# Antibody mutations against a phage tail assembly protein

The target is a phage tail assembly protein from Alphaproteobacteria.

Target sequence: MTDKTEDKTAPASAAPAGVKTVTLPSSGKVATIRKGKGKDMRLAARHVNPAQDPIGYAMALAAQLTEIDGNPVLPEELDEMEMDDVGAIMSALPGKSLPQEMLSRS

Starting antibody Fv, numbered sequentially along each chain: VH: EVQLVQSGAEVKKPGSSVKVSCKASGYSLYTSQISWVRQAPGQGLEWMGVILPYYEYLNYAQKFQGRVTITADESTSTAYMELSSLRSEDTAVYYCARRDAPLSNSEIYWGQGTLVTVSS VL: NFMLTQPHSVSESPGKTVTISCTRSSGSIGSSSVQWYQQRPGSAPTTVIYENNKRASGVPDRFSGSIDSSSNSASLTISGLKTEDEADYYCQSKELFNNAMVFGGGTKLTVL

Here is the predicted structure of the unmutated complex.
Amino acid sequence: MTDKTEDKTAPASAAPAGVKTVTLPSSGKVATIRKGKGKDMRLAARHVNPAQDPIGYAMALAAQLTEIDGNPVLPEELDEMEMDDVGAIMSALPGKSLPQEMLSRS
Amino acid sequence: EVQLVQSGAEVKKPGSSVKVSCKASGYSLYTSQISWVRQAPGQGLEWMGVILPYYEYLNYAQKFQGRVTITADESTSTAYMELSSLRSEDTAVYYCARRDAPLSNSEIYWGQGTLVTVSS
Amino acid sequence: NFMLTQPHSVSESPGKTVTISCTRSSGSIGSSSVQWYQQRPGSAPTTVIYENNKRASGVPDRFSGSIDSSSNSASLTISGLKTEDEADYYCQSKELFNNAMVFGGGTKLTVL
């Protein structure tokens, strides 16, 4: 199953369609962040209840949507990253799917 | 010492199935990426599929879709690859390859290989 | 959905340096990490380079890896060639998110 979608607003980089590419400011590694689907939200919610731990849910969803140097990552690995690098990943996530919008309204 | 240990060589008839095991003693498969790769005699490496149990993710190469099943048993730390409707061109050495989470050590480790011979 | 192209064979004398190329057909070579595997006849592949340029455990310093965005390729360089380096060498990358491994066709290294 391939989940490649075209994104006409992509930068001049060679990133696949619908995928954002971020060079992490502290580690220098390349993060690629894909657009999510509803199943990504559902799977993240199975690991972390967003009503009980909205920050933990945001981290689980970030890990679900992100590969670093082309490799999948676990939420626990984001816990061990520099804050600048996590922040860069979080800033690239799809906006409306982020619990941060829920938290900012409270 | 932790190694990937695969099941032994098998001789199979056309039309049958084979199930190859890959035991990762001392590692949790839950957070691993397990890939299956085969190599026909004198040929290169051919990817068959991958399982990432944490993400409930499974993907097969299109060539094998419908004939291959990859599973993982966390209680025994063993991954399996089953290939059905065997043909003579399925004669190959079958490898499992394991990678841990990338931020700790993204080096890929290979099992010793399992020769599957398909002949009448 | 990209291919990795390697030369079919390379040869070089003991003590010399050889470079094996691995060219990516579409998308950036830098979008996914590149691994290099050594395979001796009758044996399983073993990792020599991972994450583009990191040596695997126990691999001598004379093995090095690099990527080059201008040629969209990866390279495995083996300096101070020894007869024990004679093997098949495969580059490998992966497709993003679907986790399909993509292998080069392999390069037979002969040390004469």

All structures and binding effects here are predicted by computation rather than measured.

## Step 1: light-chain G27->V

Q: Does light-chain G27->V reduce predicted affinity?

A: No, it seems steady. Valine in CDR-L1 rests against target A14, which glycine only grazes, but the closer contact brings no clear benefit. The starting design remains the current lead.

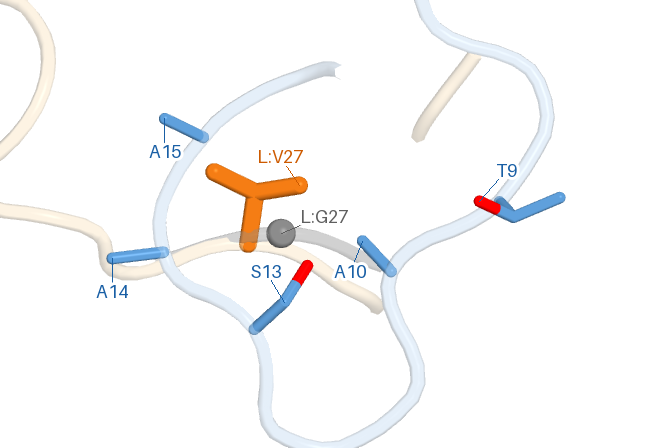
Light-chain G27->V near target S13, A14 and A15, with the old residue gray, the new orange and the target blue. In every panel, a dashed line is a polar contact in that particular model; a bond that most other predictions lack is treated as absent in the text.

## Step 2: heavy-chain R99->E

Q: Compared with the current lead, does heavy-chain R99->E improve predicted binding?

A: No, it declines sharply. Arginine in CDR-H3 lies against target N71, whereas the glutamate variant cannot be placed reliably. A negative charge may be unwelcome beside the loop carrying target D69. Arginine stays.

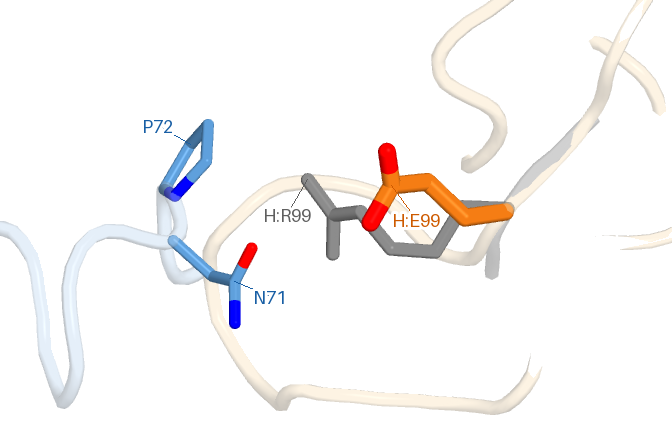
Heavy-chain R99->E, overlaid on the earlier pose beside target N71 and P72.

## Step 3: light-chain S31->L

Q: Is predicted binding diminished in the light-chain S31->L variant?

A: No; it is enhanced. Serine in CDR-L1 only brushes target D69 and G70. Leucine packs against target A15, and its backbone hydrogen-bonds to that of target G70. The added nonpolar contact plausibly helps seat the loop. This variant becomes the current lead.

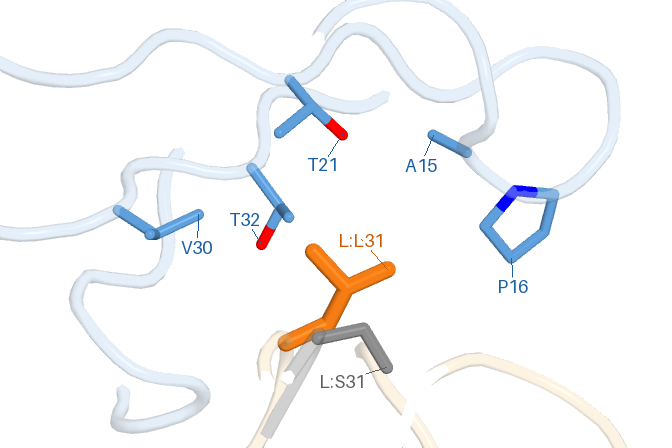
Light-chain S31->L near target A15, P16 and T32.

## Step 4: heavy-chain Y30->H

Q: Does heavy-chain Y30->H reduce modelled affinity?

A: No, it seems unchanged. Tyrosine in CDR-H1 skims target H47, while histidine makes no lasting contact, suggesting a peripheral position. Heavy-chain L103 also loses contact with target M81, without evident cost. The mutation is not kept.

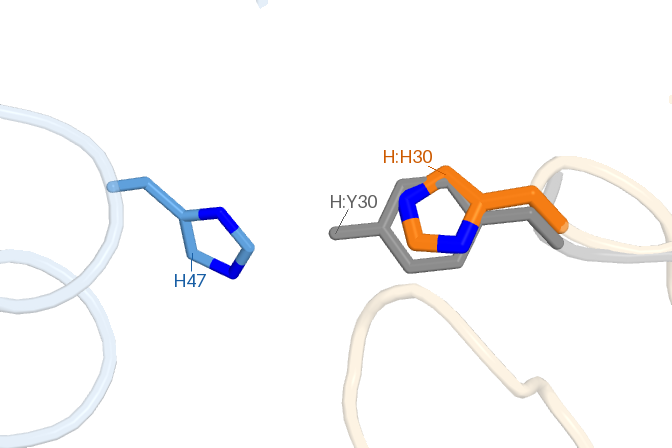
Heavy-chain Y30->H beside target H47.

## Step 5: light-chain F97->E

Q: Does the light-chain F97->E version improve on the current lead's predicted binding?

A: No, it falls far short. Phenylalanine in CDR-L3 lies against target strand residues V19, T32, I33, R34 and E67, and its backbone hydrogen-bonds to that E67. With glutamate, no dependable binding arrangement emerges. This patch probably favors a broad nonpolar ring over a charge, so phenylalanine stays.

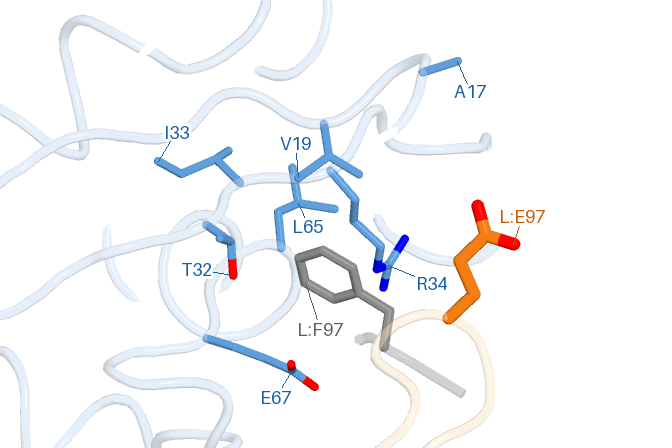
Light-chain F97->E, overlaid on the earlier pose near target V19, T32, R34 and E67.

## Step 6: heavy-chain D100->G

Q: Is computed binding diminished in the heavy-chain D100->G variant?

A: No, it is undiminished. Neither residue at this CDR-H3 position touches the target consistently, which may explain why removing the side chain matters little. The current lead is unchanged.

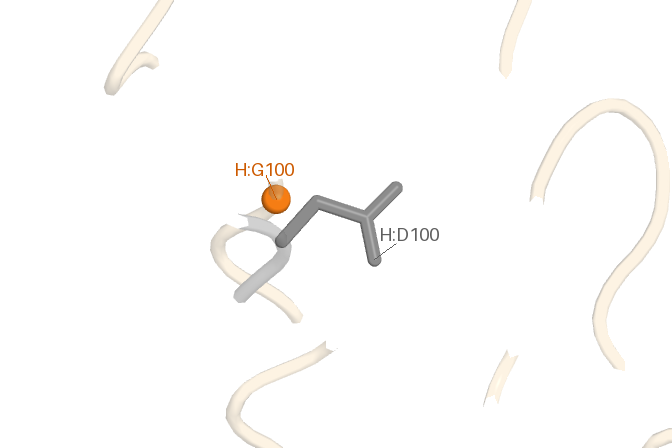
Heavy-chain D100->G, with no target residue close enough to draw.

## Step 7: heavy-chain A101->S

Q: Does heavy-chain A101->S reduce predicted affinity?

A: No, it seems steady. Alanine in CDR-H3 lightly touches target P72 and E77. Serine hydrogen-bonds to target E77, but the heavy-chain L103 backbone loses its bond to that residue, so gain and loss may cancel. Alanine stays.

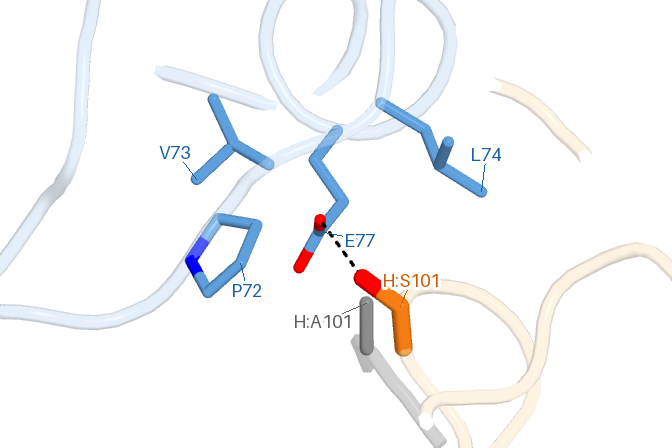
Heavy-chain A101->S near target P72, L74 and E77.

## Step 8: heavy-chain Y55->H

Q: Compared with the current lead, does heavy-chain Y55->H improve modelled binding?

A: No, it is on a par. Both rings in CDR-H2 contact target Q64 and hydrogen-bond to the target backbone at A63 and V73, which may explain the tolerance. Histidine adds a bond from its backbone to target Q64 but gives up target L43. Elsewhere, heavy-chain L103 leaves target M81, and light-chain S33 loses a hydrogen bond to the target D69 backbone. Tyrosine is retained.

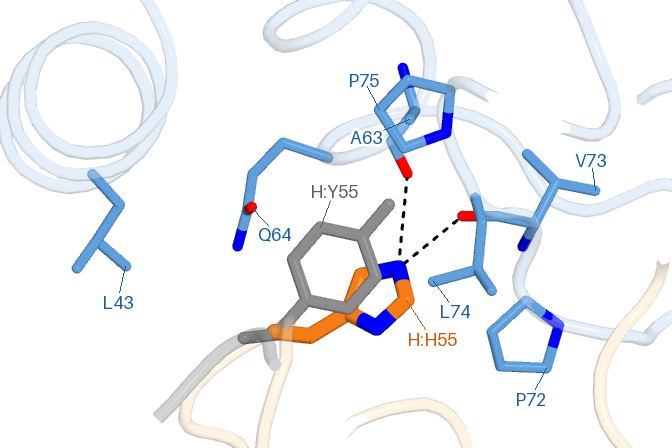
Heavy-chain Y55->H among target L43, A63, Q64 and V73.

## Step 9: heavy-chain R99->W

Q: Is predicted binding diminished in the heavy-chain R99->W variant?

A: No; it is enhanced. Arginine lies against target N71 and hydrogen-bonds to the target P72 backbone, whereas tryptophan merely grazes that N71. Light-chain K94 meanwhile switches its hydrogen bond from the target G70 backbone to target N71. These contacts do not readily explain the gain, though positive charge appears unnecessary here. The mutation joins the current lead.

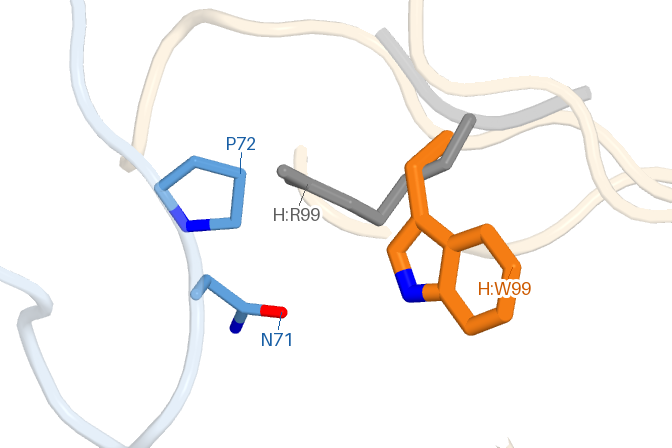
Heavy-chain R99->W beside target N71 and P72.

## Step 10: light-chain F97->K

Q: Does light-chain F97->K reduce predicted affinity?

A: Yes, it seems to drop steeply. Without the ring against target V19, T32 and their neighbors, the antibody's placement becomes uncertain. Since both charges fare badly, lost aromatic packing is a likelier cause than the sign of the charge. Phenylalanine stays.

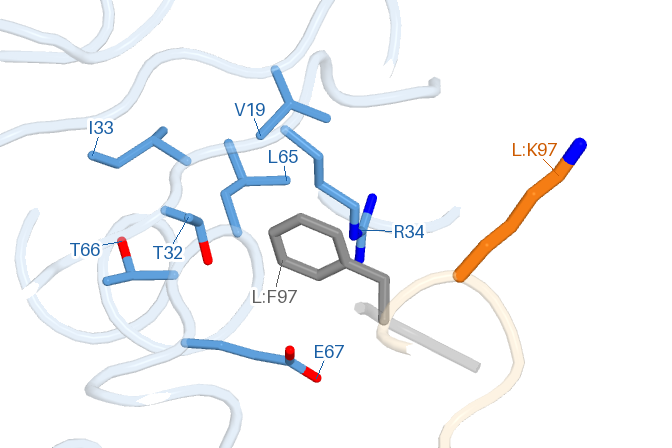
Light-chain F97->K, overlaid on the earlier pose near target V19, T32, R34 and E67.

## Step 11: heavy-chain L52->N

Q: Does the heavy-chain L52->N version have better computed binding than the current lead?

A: No, it is far worse. Leucine in CDR-H2 sits against target P72, while the asparagine variant yields no trustworthy complex. A polar amide probably makes a poor partner for proline's hydrocarbon ring. Leucine is kept.

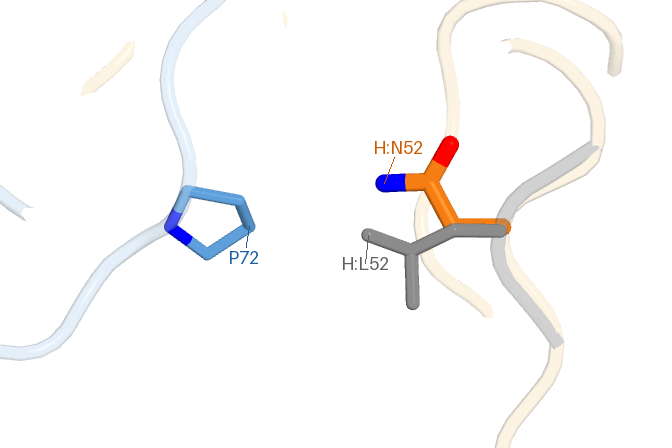
Heavy-chain L52->N, overlaid on the earlier pose beside target P72.

## Step 12: heavy-chain Y55->T

Q: Is modelled binding diminished in the heavy-chain Y55->T variant?

A: Yes, greatly. Tyrosine contacts target Q64 and hydrogen-bonds to the target V73 backbone; threonine holds no stable contact. The antibody shifts, heavy-chain Y54 loses its packing with target H47 and P75, and the salt bridge from heavy-chain E56 to target R46 breaks. Threonine seems too short to reach the backbone that tyrosine and histidine both engage. The mutation is dropped.

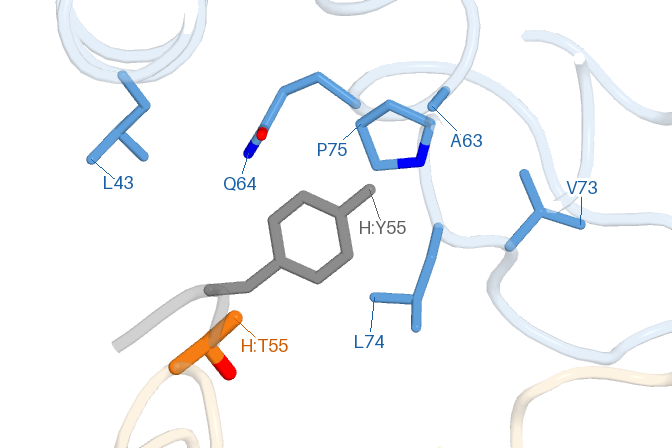
Heavy-chain Y55->T near target A63, Q64 and V73.

## Step 13: light-chain K94->N

Q: Does light-chain K94->N reduce expected affinity?

A: No, it seems steady. Lysine in CDR-L3 packs against target N71 and hydrogen-bonds to it, while asparagine only brushes target G70 and N71. That bond apparently contributes little, perhaps because water can replace it. The current lead keeps lysine.

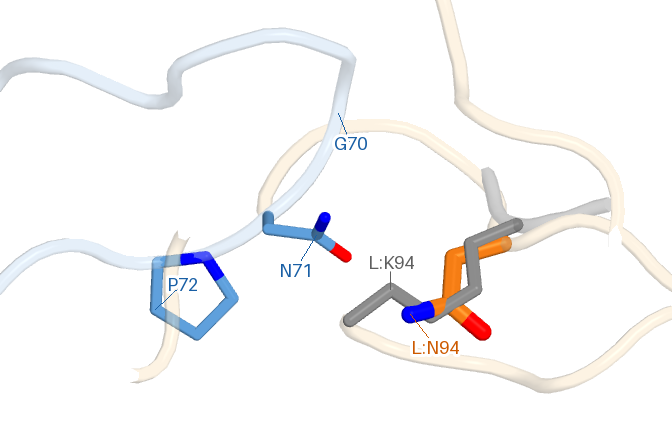
Light-chain K94->N beside target G70, N71 and P72.

## Step 14: light-chain F97->P

Q: Relative to the current lead, does light-chain F97->P improve predicted binding?

A: No, it declines severely. Phenylalanine covers the target strands, whereas the proline variant finds no convincing fit. Although nonpolar, proline is smaller, constrains the loop and lacks a backbone NH, so it may compromise both the packing and the hydrogen bond to target E67. Phenylalanine remains.

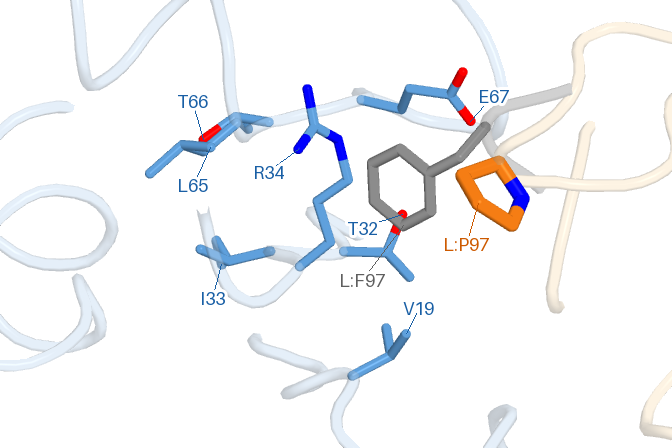
Light-chain F97->P, overlaid on the earlier pose near target V19, T32, R34 and E67.

## Step 15: heavy-chain Y54->L

Q: Is computed binding diminished in the heavy-chain Y54->L variant?

A: Yes, by a wide margin. Tyrosine in CDR-H2 nestles against target H47, L74 and P75; leucine scarcely reaches the first two. Heavy-chain E56 gains contact with target L43, and light-chain K54 no longer sits near the like charge of target K29, but these changes do not compensate. A flat ring probably fills this site better than a branched chain. Tyrosine stays.

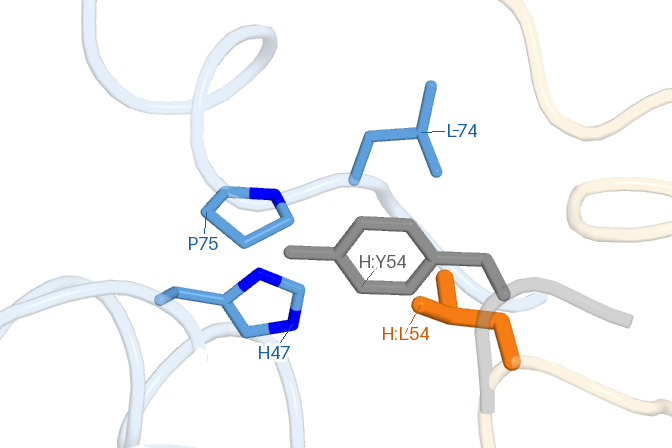
Heavy-chain Y54->L near target H47, L74 and P75.

## Step 16: heavy-chain N105->S

Q: Does heavy-chain N105->S reduce predicted affinity?

A: No, it seems to increase. Asparagine in CDR-H3 has no persistent target contact, and serine just grazes target K29. However, heavy-chain S104 gains a backbone-to-backbone hydrogen bond with target P72, and light-chain S33 bonds to target N71, while heavy-chain Q33 loses contact with target P72. The smaller side chain may let its neighbors settle closer. The mutation is carried forward.

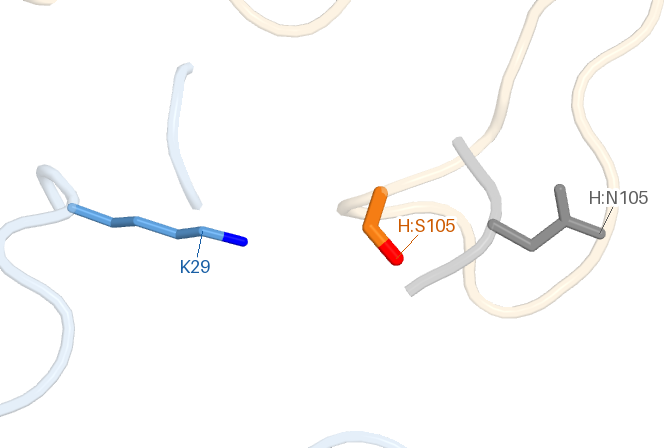
Heavy-chain N105->S near target K29, with the previous antibody overlaid on the new pose.

## The resulting design

The best design combines light-chain S31->L with heavy-chain R99->W and N105->S. Its predicted binding is far better than the starting design's, and its interface is modelled with confidence.

Final sequence: VH: EVQLVQSGAEVKKPGSSVKVSCKASGYSLYTSQISWVRQAPGQGLEWMGVILPYYEYLNYAQKFQGRVTITADESTSTAYMELSSLRSEDTAVYYCARWDAPLSSSEIYWGQGTLVTVSS VL: NFMLTQPHSVSESPGKTVTISCTRSSGSIGLSSVQWYQQRPGSAPTTVIYENNKRASGVPDRFSGSIDSSSNSASLTISGLKTEDEADYYCQSKELFNNAMVFGGGTKLTVL

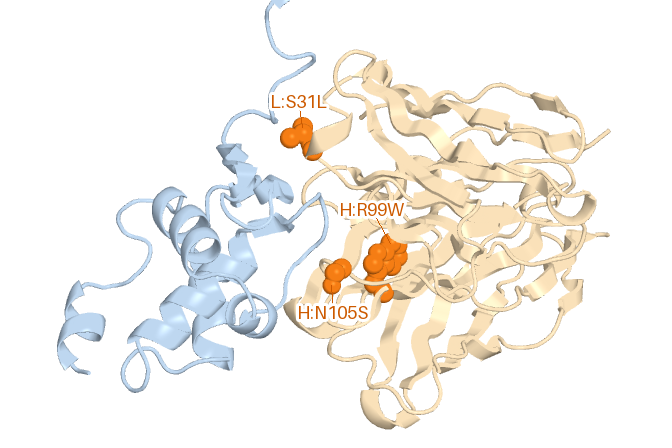
The whole complex, with the target pale blue, the antibody pale orange and the mutated side chains as orange spheres.

## What this target wants from a binder

The predictions favor an interface carried by light-chain F97 and heavy-chain L52, Y54 and Y55. Light-chain 97 appears to need an aromatic ring against the target strands, heavy-chain 52 a nonpolar partner for target P72, and heavy-chain 54 a broad ring against target H47, L74 and P75. Heavy-chain 55 suits a hydrogen-bonding ring, tyrosine or histidine, that reaches the target backbone.

Around this core, they favor leucine at light-chain 31, tryptophan at heavy-chain 99 and serine at heavy-chain 105, each accompanied by new or rearranged hydrogen bonds to the target's G70–P72 loop. They disfavor charge or proline at light-chain 97, a polar amide at heavy-chain 52, smaller nonaromatic residues at heavy-chain 54 and 55, and an acid at heavy-chain 99.